# Mutating a minibinder against a SufE family protein

The target is a SufE family protein from unclassified Opitutaceae.

Target sequence: MTVRDLQHQLIEDYGFIENRQERLGAIVDAARTQPTFSEDERNETHLVPGCTSRVWLIGEYTEGVCRFRSDCDSPMVRGLVALLCKSYDGVAPADAASTASAVLEELGVTRDLSPTRQNGLAAVRQRIAALARGWM

Starting binder: MVTVEEIERRVEARYGKYLEKFLREMRERGMSEKRARNVFFIMARRPNGGNLPSDEELEAAIQRFLRHQ

Computed backbone of the complex, before any changes:
């Protein structure tokens, strides 16, 4: 699977929800099924710099593909970051490093975010690319 | 704390016939079973005050999804 394929699938899976507030709610609700990070995982090494909310990101590289997990205390931010991470889950490092997912923009859930929140999401993307470059 | 497996069991028990029909229709359209199940659970767990949707609400969501494909 490529980032392009994954973002397309995610856009289709949520796109039938026409109301943007309902769509955001579904995204947030889906993230509730993900395990939160342990205290040991919520450390300074995993913290994403440049986010005003505390966002933790753990990347792993196994058998030629990347895996990404995230956590955040804000339910909305956690949902947005989790969906962004799904765009990169199971892709080759070169693809994760070079291809930016448009999933959040295409689903219309970034339209009302403050510049600070938008910068935080960009910081998460930059951290994903940096981790992926390290596995190339 | 409600597990993913418990949530899925509740949805399957409540909506089993709808799920079976949806999986068949999505398979005919080339969608994997795993992805089709995930989409179905998005429809069945949509925020609506914490309650599961009525059969009419679920059918409307399914038809809306099919129209967007």
């Amino acid at each position: 699977m490529t980032v392009r394929d994954l973002q397309h699938q995610l856009i289709e899976d949520y796109g039938f929800i026409e109301n943007r507030q309902e769509r955001l709610g579904a995204i947030v609700d889906a993230a509730r099924t993900q395990p939160t990070f342990s205290e040991d995982e919520r450390n300074e090494t995993h913290l994403v710099p440049g986010c005003t909310s505390r966002v933790w990101l753990i990347g792993e590289y196994t058998e030629g593909v990347c895996r990404f997990r995230s956590d955040c205390d804000s339910p909305m931010v956690r949902g947005l970051v989790a969906l962004l991470c799904k765009s990169y889950d199971g892709v080759a490092p070169a693809d994760a490093a070079s291809t930016a997912s448009a999933v959040l923009e295409e689903l219309g859930v970034t339209r009302d975010l403050s510049p600070t929140r938008q910068n935080g999401l960009a910081a998460v993307r930059q951290r994903i690319a940096a981790l992926a470059r390290g596995w190339m | 704390m409600v597990t993913v497996e418990e949530i899925e069991r509740r949805v399957e028990a409540r909506y089993g016939k709808y799920l079976e029909k949806f999986l068949r229709e999505m398979r005919e359209r080339g969608m994997s079973e795993k992805r089709a199940r995930n989409v179905f659970f998005i429809m069945a767990r949509r925020p609506n005050g914490g309650n599961l949707p009525s059969d009419e609400e679920l059918e409307a969501a399914i038809q809306r999804f099919l129209r967007h494909q």

All structures here are predicted, and the effect of each mutation is inferred from those predictions rather than measured.

## Step 1: R35Q and V39N

Both mutations fall in the binder's second helix. R35 forms salt bridges with target E12 and D13 and hydrogen bonds to the backbone of target Q9, while V39 rests against the same D13. Predicted affinity decreases sharply, so the starting design remains the baseline. The variant has no reliable placement on the target. Glutamine is shorter than arginine and uncharged, so lost charge pairing is a likely cause, though the polar asparagine may contribute.

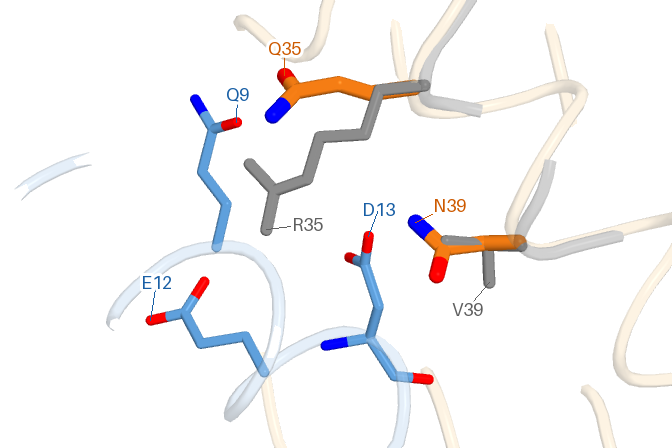
R35Q and V39N beside target Q9, E12 and D13, with old side chains gray, new ones orange and target residues blue. Each close-up shows one of several predicted models, with close polar atoms joined by dashes; some don't hold up in repeat predictions, and the text doesn't count them.

## Step 2: V4L, I42Y and H68E

This step alters each binder helix. V4 in the first touches target T33, I42 in the second lies against target Y14 and F16, and H68 in the third also meets F16. The variant badly underperforms in silico and is dropped. Its binding mode is uncertain. Tyrosine may be too bulky beside the target's rings, and glutamate is a poor partner for phenylalanine, but the effects cannot be separated.

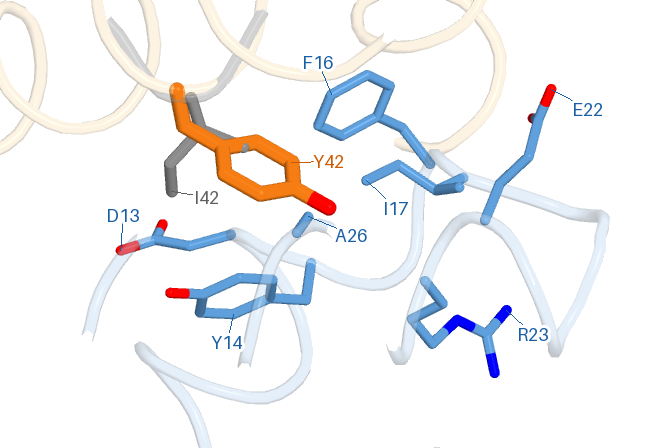
I42Y among target Y14, F16, I17 and A26.

## Step 3: R64E and F65N

In the binder's third helix, R64 leans on target F16 and E18, and F65 also contacts F16. Replacing the pair is expected to reduce affinity, and the baseline stays. No convincing complex emerges. Asparagine probably cannot stand in for an aromatic ring, and glutamate would bring negative charge close to target E18.

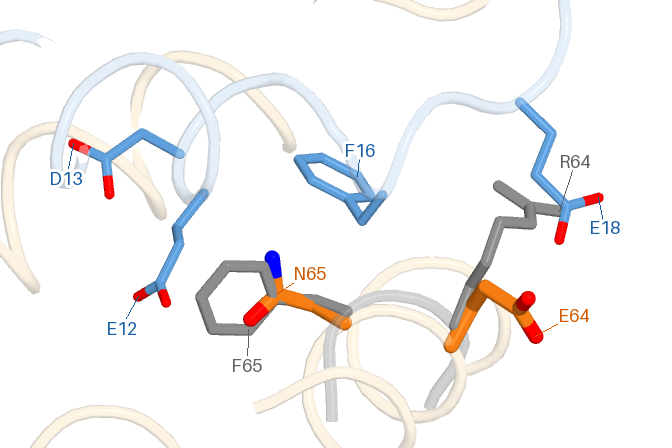
R64E and F65N with target E12, D13, F16 and E18.

## Step 4: V4P and E8L

V4, near the start of the binder's first helix, touches target T33; E8, a turn along, has no lasting target contact. Predicted binding is improved, and both mutations enter the baseline. P4 now meets target T33 and Q34, L8 reaches T33, and binder R46 gains contact with target I17. Proline is usually tolerated in a helix's first turn, and leucine offers the threonine methyl group a nonpolar neighbor, so either could account for the gain.

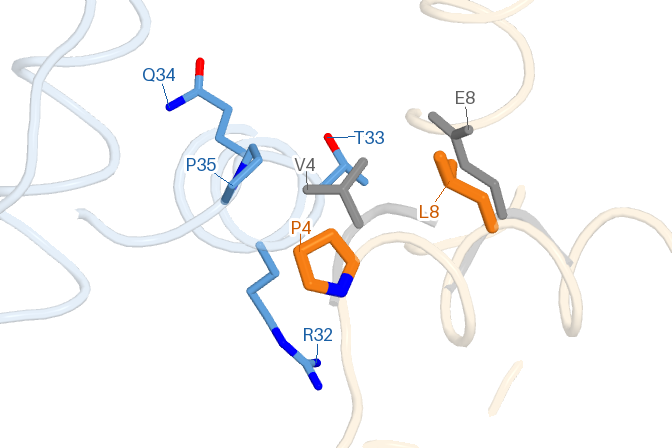
V4P and E8L near target R32, T33, Q34 and P35.

## Step 5: R35T and N48L

Binder R35 lies along target Q9 and pairs with the acidic E12 and D13 beside it, whereas N48, in a binder loop, has no regular partner on the target. Predicted affinity decreases steeply, and neither mutation is kept. The binder cannot be placed with confidence. As in step 1, arginine gives way to a shorter, neutral residue, which suggests that its salt bridges matter.

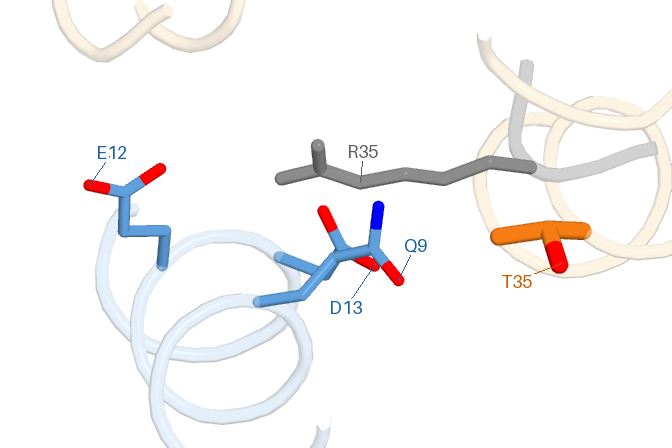
R35T facing target Q9, E12 and D13.

## Step 6: I42V and H68Q

Binder I42 sits against target Y14 and F16. In this baseline, H68 touches target G15 and F16 and hydrogen bonds to the G15 backbone. These mutations are expected to reduce affinity greatly and are discarded. There is no dependable complex to inspect. Valine lacks only one carbon of isoleucine, and glutamine can still hydrogen bond, so the fit around target F16 may be sensitive to exact shape.

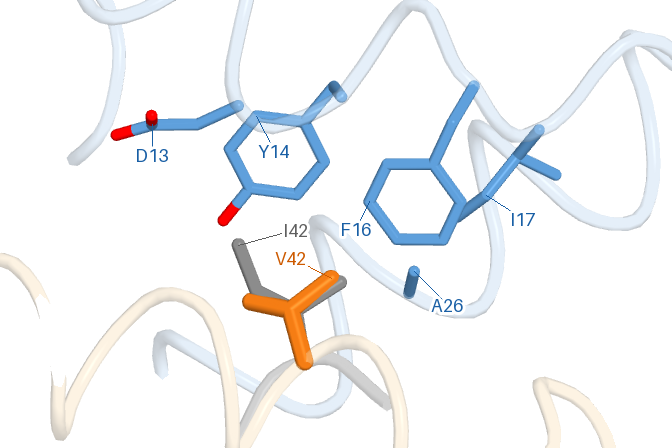
I42V beside target Y14, F16, I17 and A26.

## Step 7: F65R and H68S

F65 and H68, on the binder's third helix, both contact target F16, and H68 also bonds to the target backbone at G15. Predicted binding is strongly reduced, leaving the baseline as it is. R65 forms a salt bridge with target D13, S68 makes no persistent contact, and binder R46 loses target I17. The new charge pair apparently cannot repay the removal of the rings around F16.

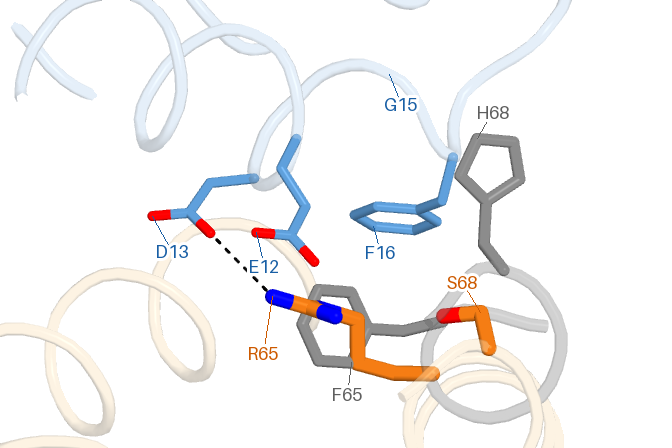
F65R and H68S with target E12, D13, G15 and F16.

## Step 8: F41H and M43K

On the binder's second helix, F41 covers target A30 and T33, and M43 touches target F16. The variant underperforms by a wide margin in silico and is set aside. Its position on the target is unresolved. Both mutations put polar groups where hydrophobic side chains meet the target, and the cost of stripping water from them is a plausible explanation.

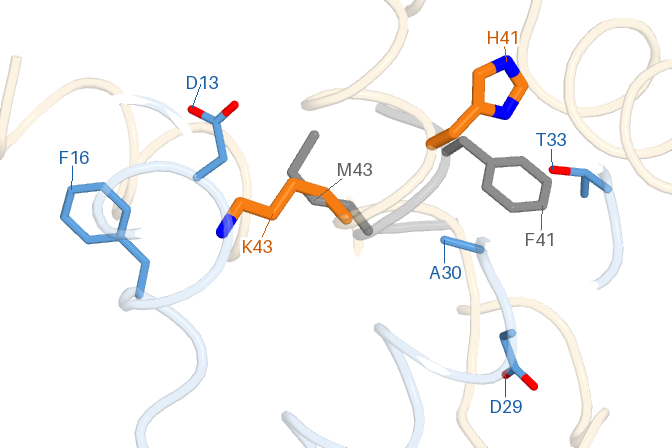
F41H and M43K with target F16, D29, A30 and T33.

## Step 9: V39H and F41R

In the same helix, V39 abuts target D13 and F41 lies over target A30 and T33. Predicted affinity decreases markedly, so the baseline holds. Again no trustworthy arrangement is found. The small alanine and threonine side chains probably suit a flat, nonpolar ring better than histidine or arginine, although crowding at binder position 39 could also be responsible.

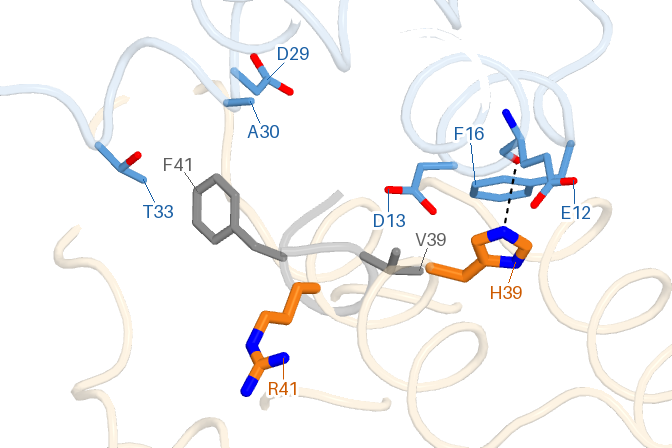
V39H and F41R near target D13, D29, A30 and T33.

## Step 10: K34D and A61T

K34, in the binder's second helix, does not consistently contact the target, and A61, in the third, only grazes target F16. This pair outperforms the baseline in silico and is carried forward. T61 now rests against F16, while D34 stays out of contact. Binder R45 gains a salt bridge to target D29, and binder R46 loses target I17. Threonine may fill space that alanine leaves open, though an indirect effect of D34 is possible.

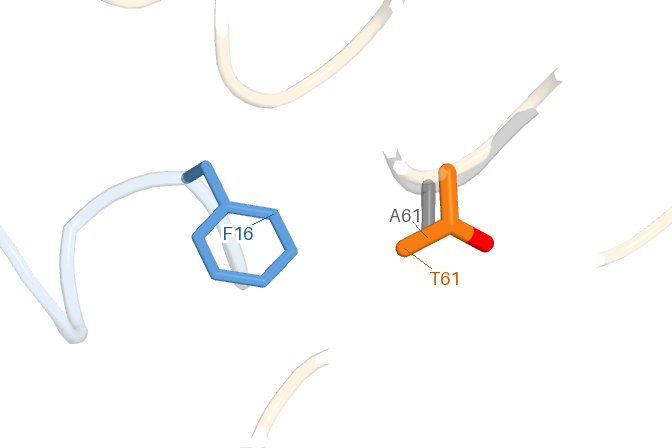
A61T next to target F16.

## Step 11: R64K and H68S

Binder R64 now just brushes target F16, while H68 contacts both F16 and the target backbone at G15. Predicted binding is reduced, and the pair is not adopted. K64 lies against target F16 and E18. S68 still touches F16 but lacks the hydrogen bond to G15, and binder F41 slips off target A30. Since lysine adds contact, the small serine seems the likelier cause.

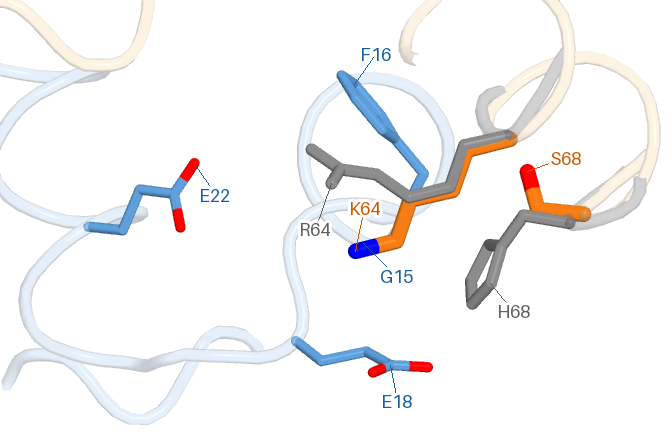
R64K and H68S with target G15, F16, E18 and E22.

## Step 12: R64D and F65K

Of these neighbors on the binder's third helix, R64 skims target F16 and F65 bears directly on it. The mutations are expected to reduce affinity severely and are rejected. The prediction settles on no clear binding mode. Asparagine, arginine and now lysine at position 65 all accompany losses, consistent with a need for the ring, although each comes with another mutation.

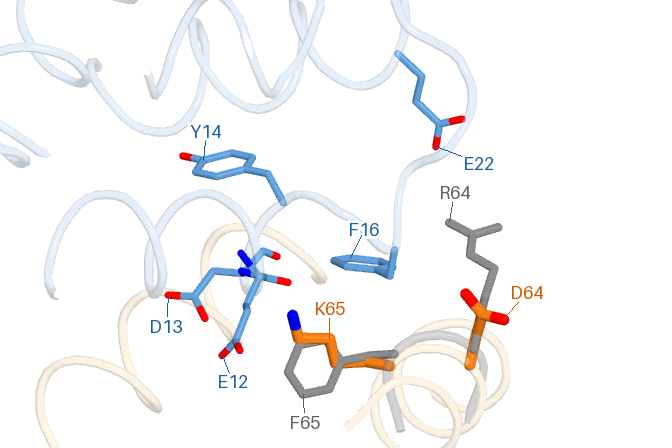
R64D and F65K near target D13, Y14, F16 and E22.

## Step 13: M43A and R64K

Binder M43 contacts target F16 from the second helix, and R64 only just reaches it from the third. Predicted affinity increases, making this variant the baseline. A43 has no sustained target contact, K64 settles against F16, and binder N38 gains a hydrogen bond to target Y14. Methionine thus appears dispensable, and the trouble in step 8 may lie with the added lysine or with F41H. The gain could reflect more room at 43, a better fit at 64, or both.

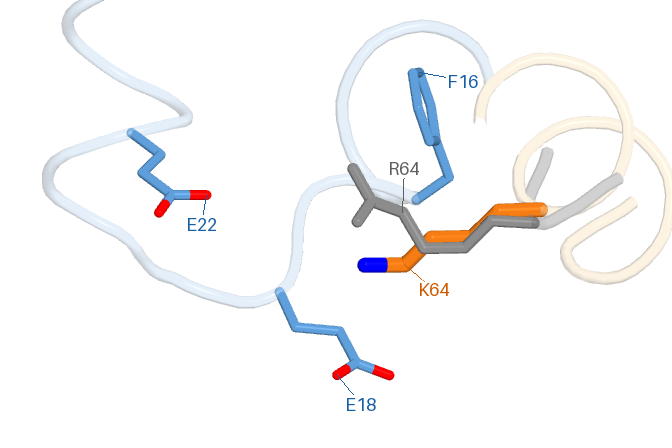
R64K beside target F16, E18 and E22.

## Step 14: I42Y and H68L

Binder I42 nestles against target Y14 and F16, and H68 touches F16 while bonding to the backbone of target G15. Predicted binding is greatly reduced, and both mutations are dropped. The complex is too uncertain to read. Leucine's side chain cannot hydrogen bond, and tyrosine may overfill the space at 42, but as in step 2 the positions change together.

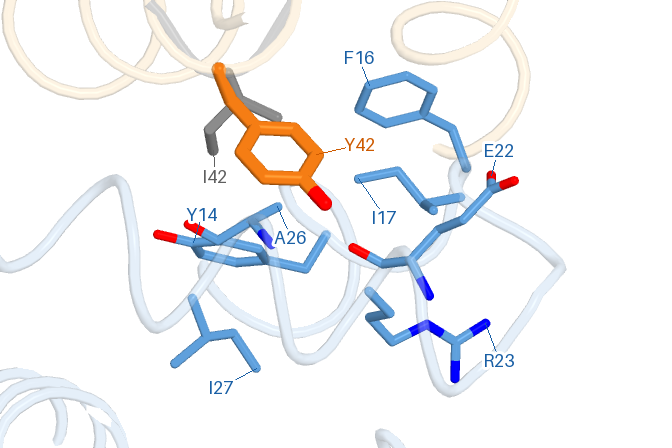
I42Y among target Y14, F16, I17, R23 and A26.

## Step 15: P4D and R45L

Binder P4 touches target T33 and Q34. R45, in the loop after the binder's second helix, runs along target G25 and A26 and forms a salt bridge with target D29. The variant underperforms heavily in silico and is not kept.

D4 contacts target R32 and T33 and pairs with target R78, and binder R46 pairs with target E22. However, L45 hardly reaches target D29 and T33, binder F41 loses target D29 and A30, and binder N38 loses its hydrogen bond. The new salt bridges seem a poor trade for a loosened second helix.

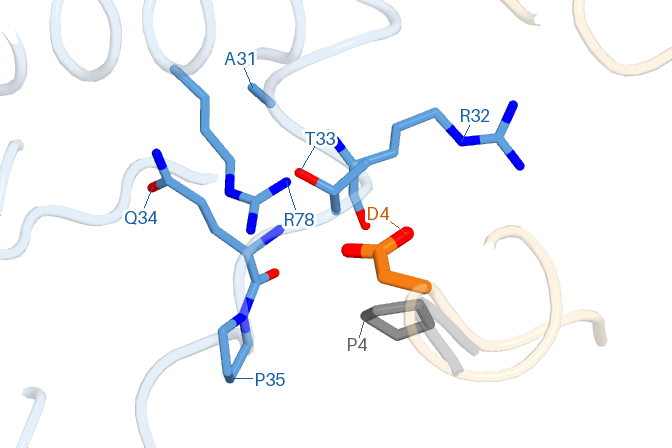
P4D with target R32, T33, Q34 and R78.

## Step 16: T61Q and Q69H

Binder T61 contacts target F16, and the C-terminal Q69 lightly touches target E12. Predicted affinity decreases, so the baseline stands. Q61 still meets F16, H69 hydrogen bonds to E12, and binder I42 picks up target I17, but binder H68 loses both its packing and its hydrogen bond at target G15. The end of the third helix may shift unfavorably, though the contacts alone do not clearly explain the loss.

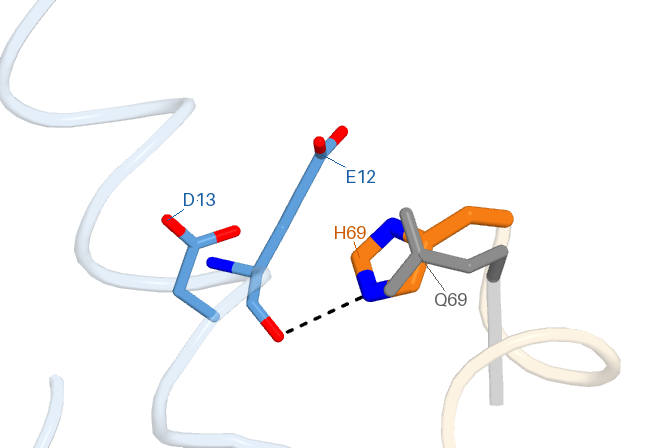
Q69H beside target E12 and D13.

## Step 17: N38S and I42Y

A turn apart on the binder's second helix, N38 hydrogen bonds to target Y14, and I42 presses on that tyrosine and target F16. The pair is expected to reduce affinity substantially and is abandoned. No well-defined complex results. Serine may be too short to keep the bond, but I42Y now accompanies large losses with different partners, which points toward its bulk.

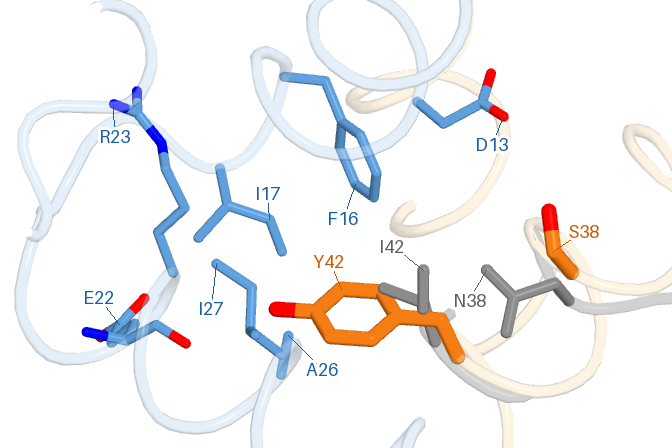
N38S and I42Y with target D13, F16, I17 and A26.

## Step 18: R9E and I42R

R9, in the binder's first helix, has no stable target contact, while I42 meets target Y14 and F16. Predicted binding is sharply reduced, and neither mutation is retained. Binder E9 stays off the interface; R42 hydrogen bonds to Y14 but gives up F16. Binder V39 and A43 now touch F16, while binder P4 and I7 lose their contacts along target R32 to Q34. Fitting a long, charged side chain into a nonpolar site may displace the binder.

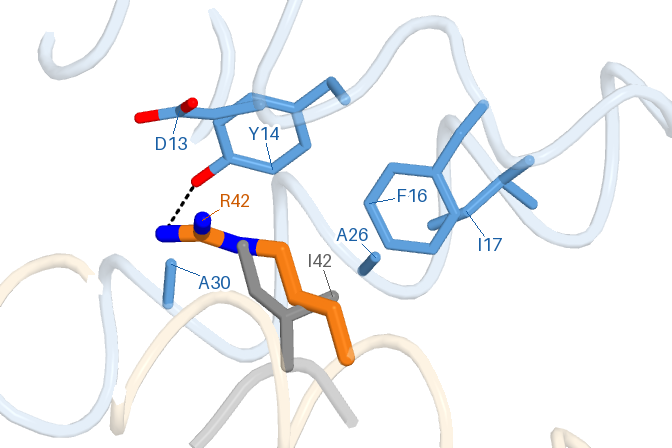
I42R among target Y14, F16, I17 and A26.

## Step 19: T3S, Y15F and K17E

T3 precedes the binder's first helix, and Y15 and K17 lie within it; none is in regular contact with the target. Together the mutations are expected to enhance affinity, and they join the baseline. The new residues also stay clear of the target. Binder P4 moves from target T33 and Q34 to D29, and binder I7 loses target R32. Direct contacts do not explain the gain, which may come from how the first helix sits.

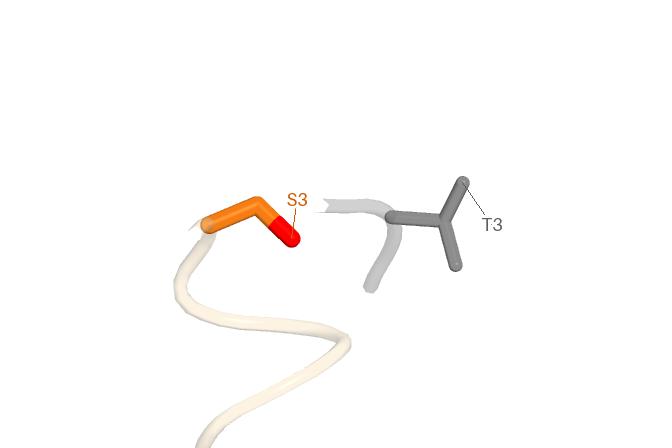
T3S, with no target residue near enough to be drawn.

## The resulting design

The design from step 19 is the best overall and far outperforms the starting binder in silico. It carries T3S, V4P, E8L, Y15F, K17E, K34D, M43A, A61T and R64K.

Final binder: MVSPEEILRRVEARFGEYLEKFLREMRERGMSEDRARNVFFIAARRPNGGNLPSDEELEATIQKFLRHQ

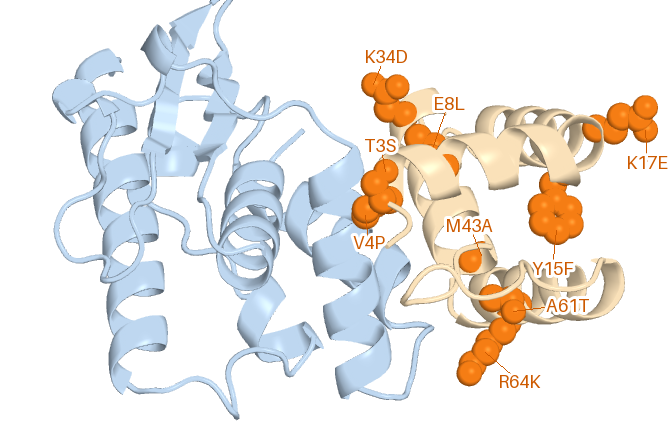
The whole final complex, with the target pale blue, the binder pale orange and side chains that differ from the start as orange spheres.

## What this target wants from a binder

The predictions favor close packing around target F16, supplied by binder I42, T61, K64, F65 and H68. Because mutations always come in groups, preferences at single positions remain inferences. Position 42, which also meets target Y14, I17 and A26, seems to need isoleucine's size and nonpolar character. Phenylalanine is favored at 65, histidine at 68 and threonine at 61, while lysine at 64 both touches F16 and pairs with target E18. Alanine suffices at 43.

Around this center, the predictions favor long, positive side chains against the target's acids: binder R35 for E12 and D13, and binder R45 for D29 and the nearby target backbone at E22 and G25. Binder N38 offers a hydrogen bond to target Y14. Nonpolar binder residues, F41 along with P4 and L8, cover the target from D29 to T33.

The predictions disfavor shorter, neutral residues at binder positions 35 and 45, polar or charged replacements at 41 and 65, and a smaller, bulkier or charged residue at 42. They also argue against accepting a new salt bridge or hydrogen bond at the cost of existing packing.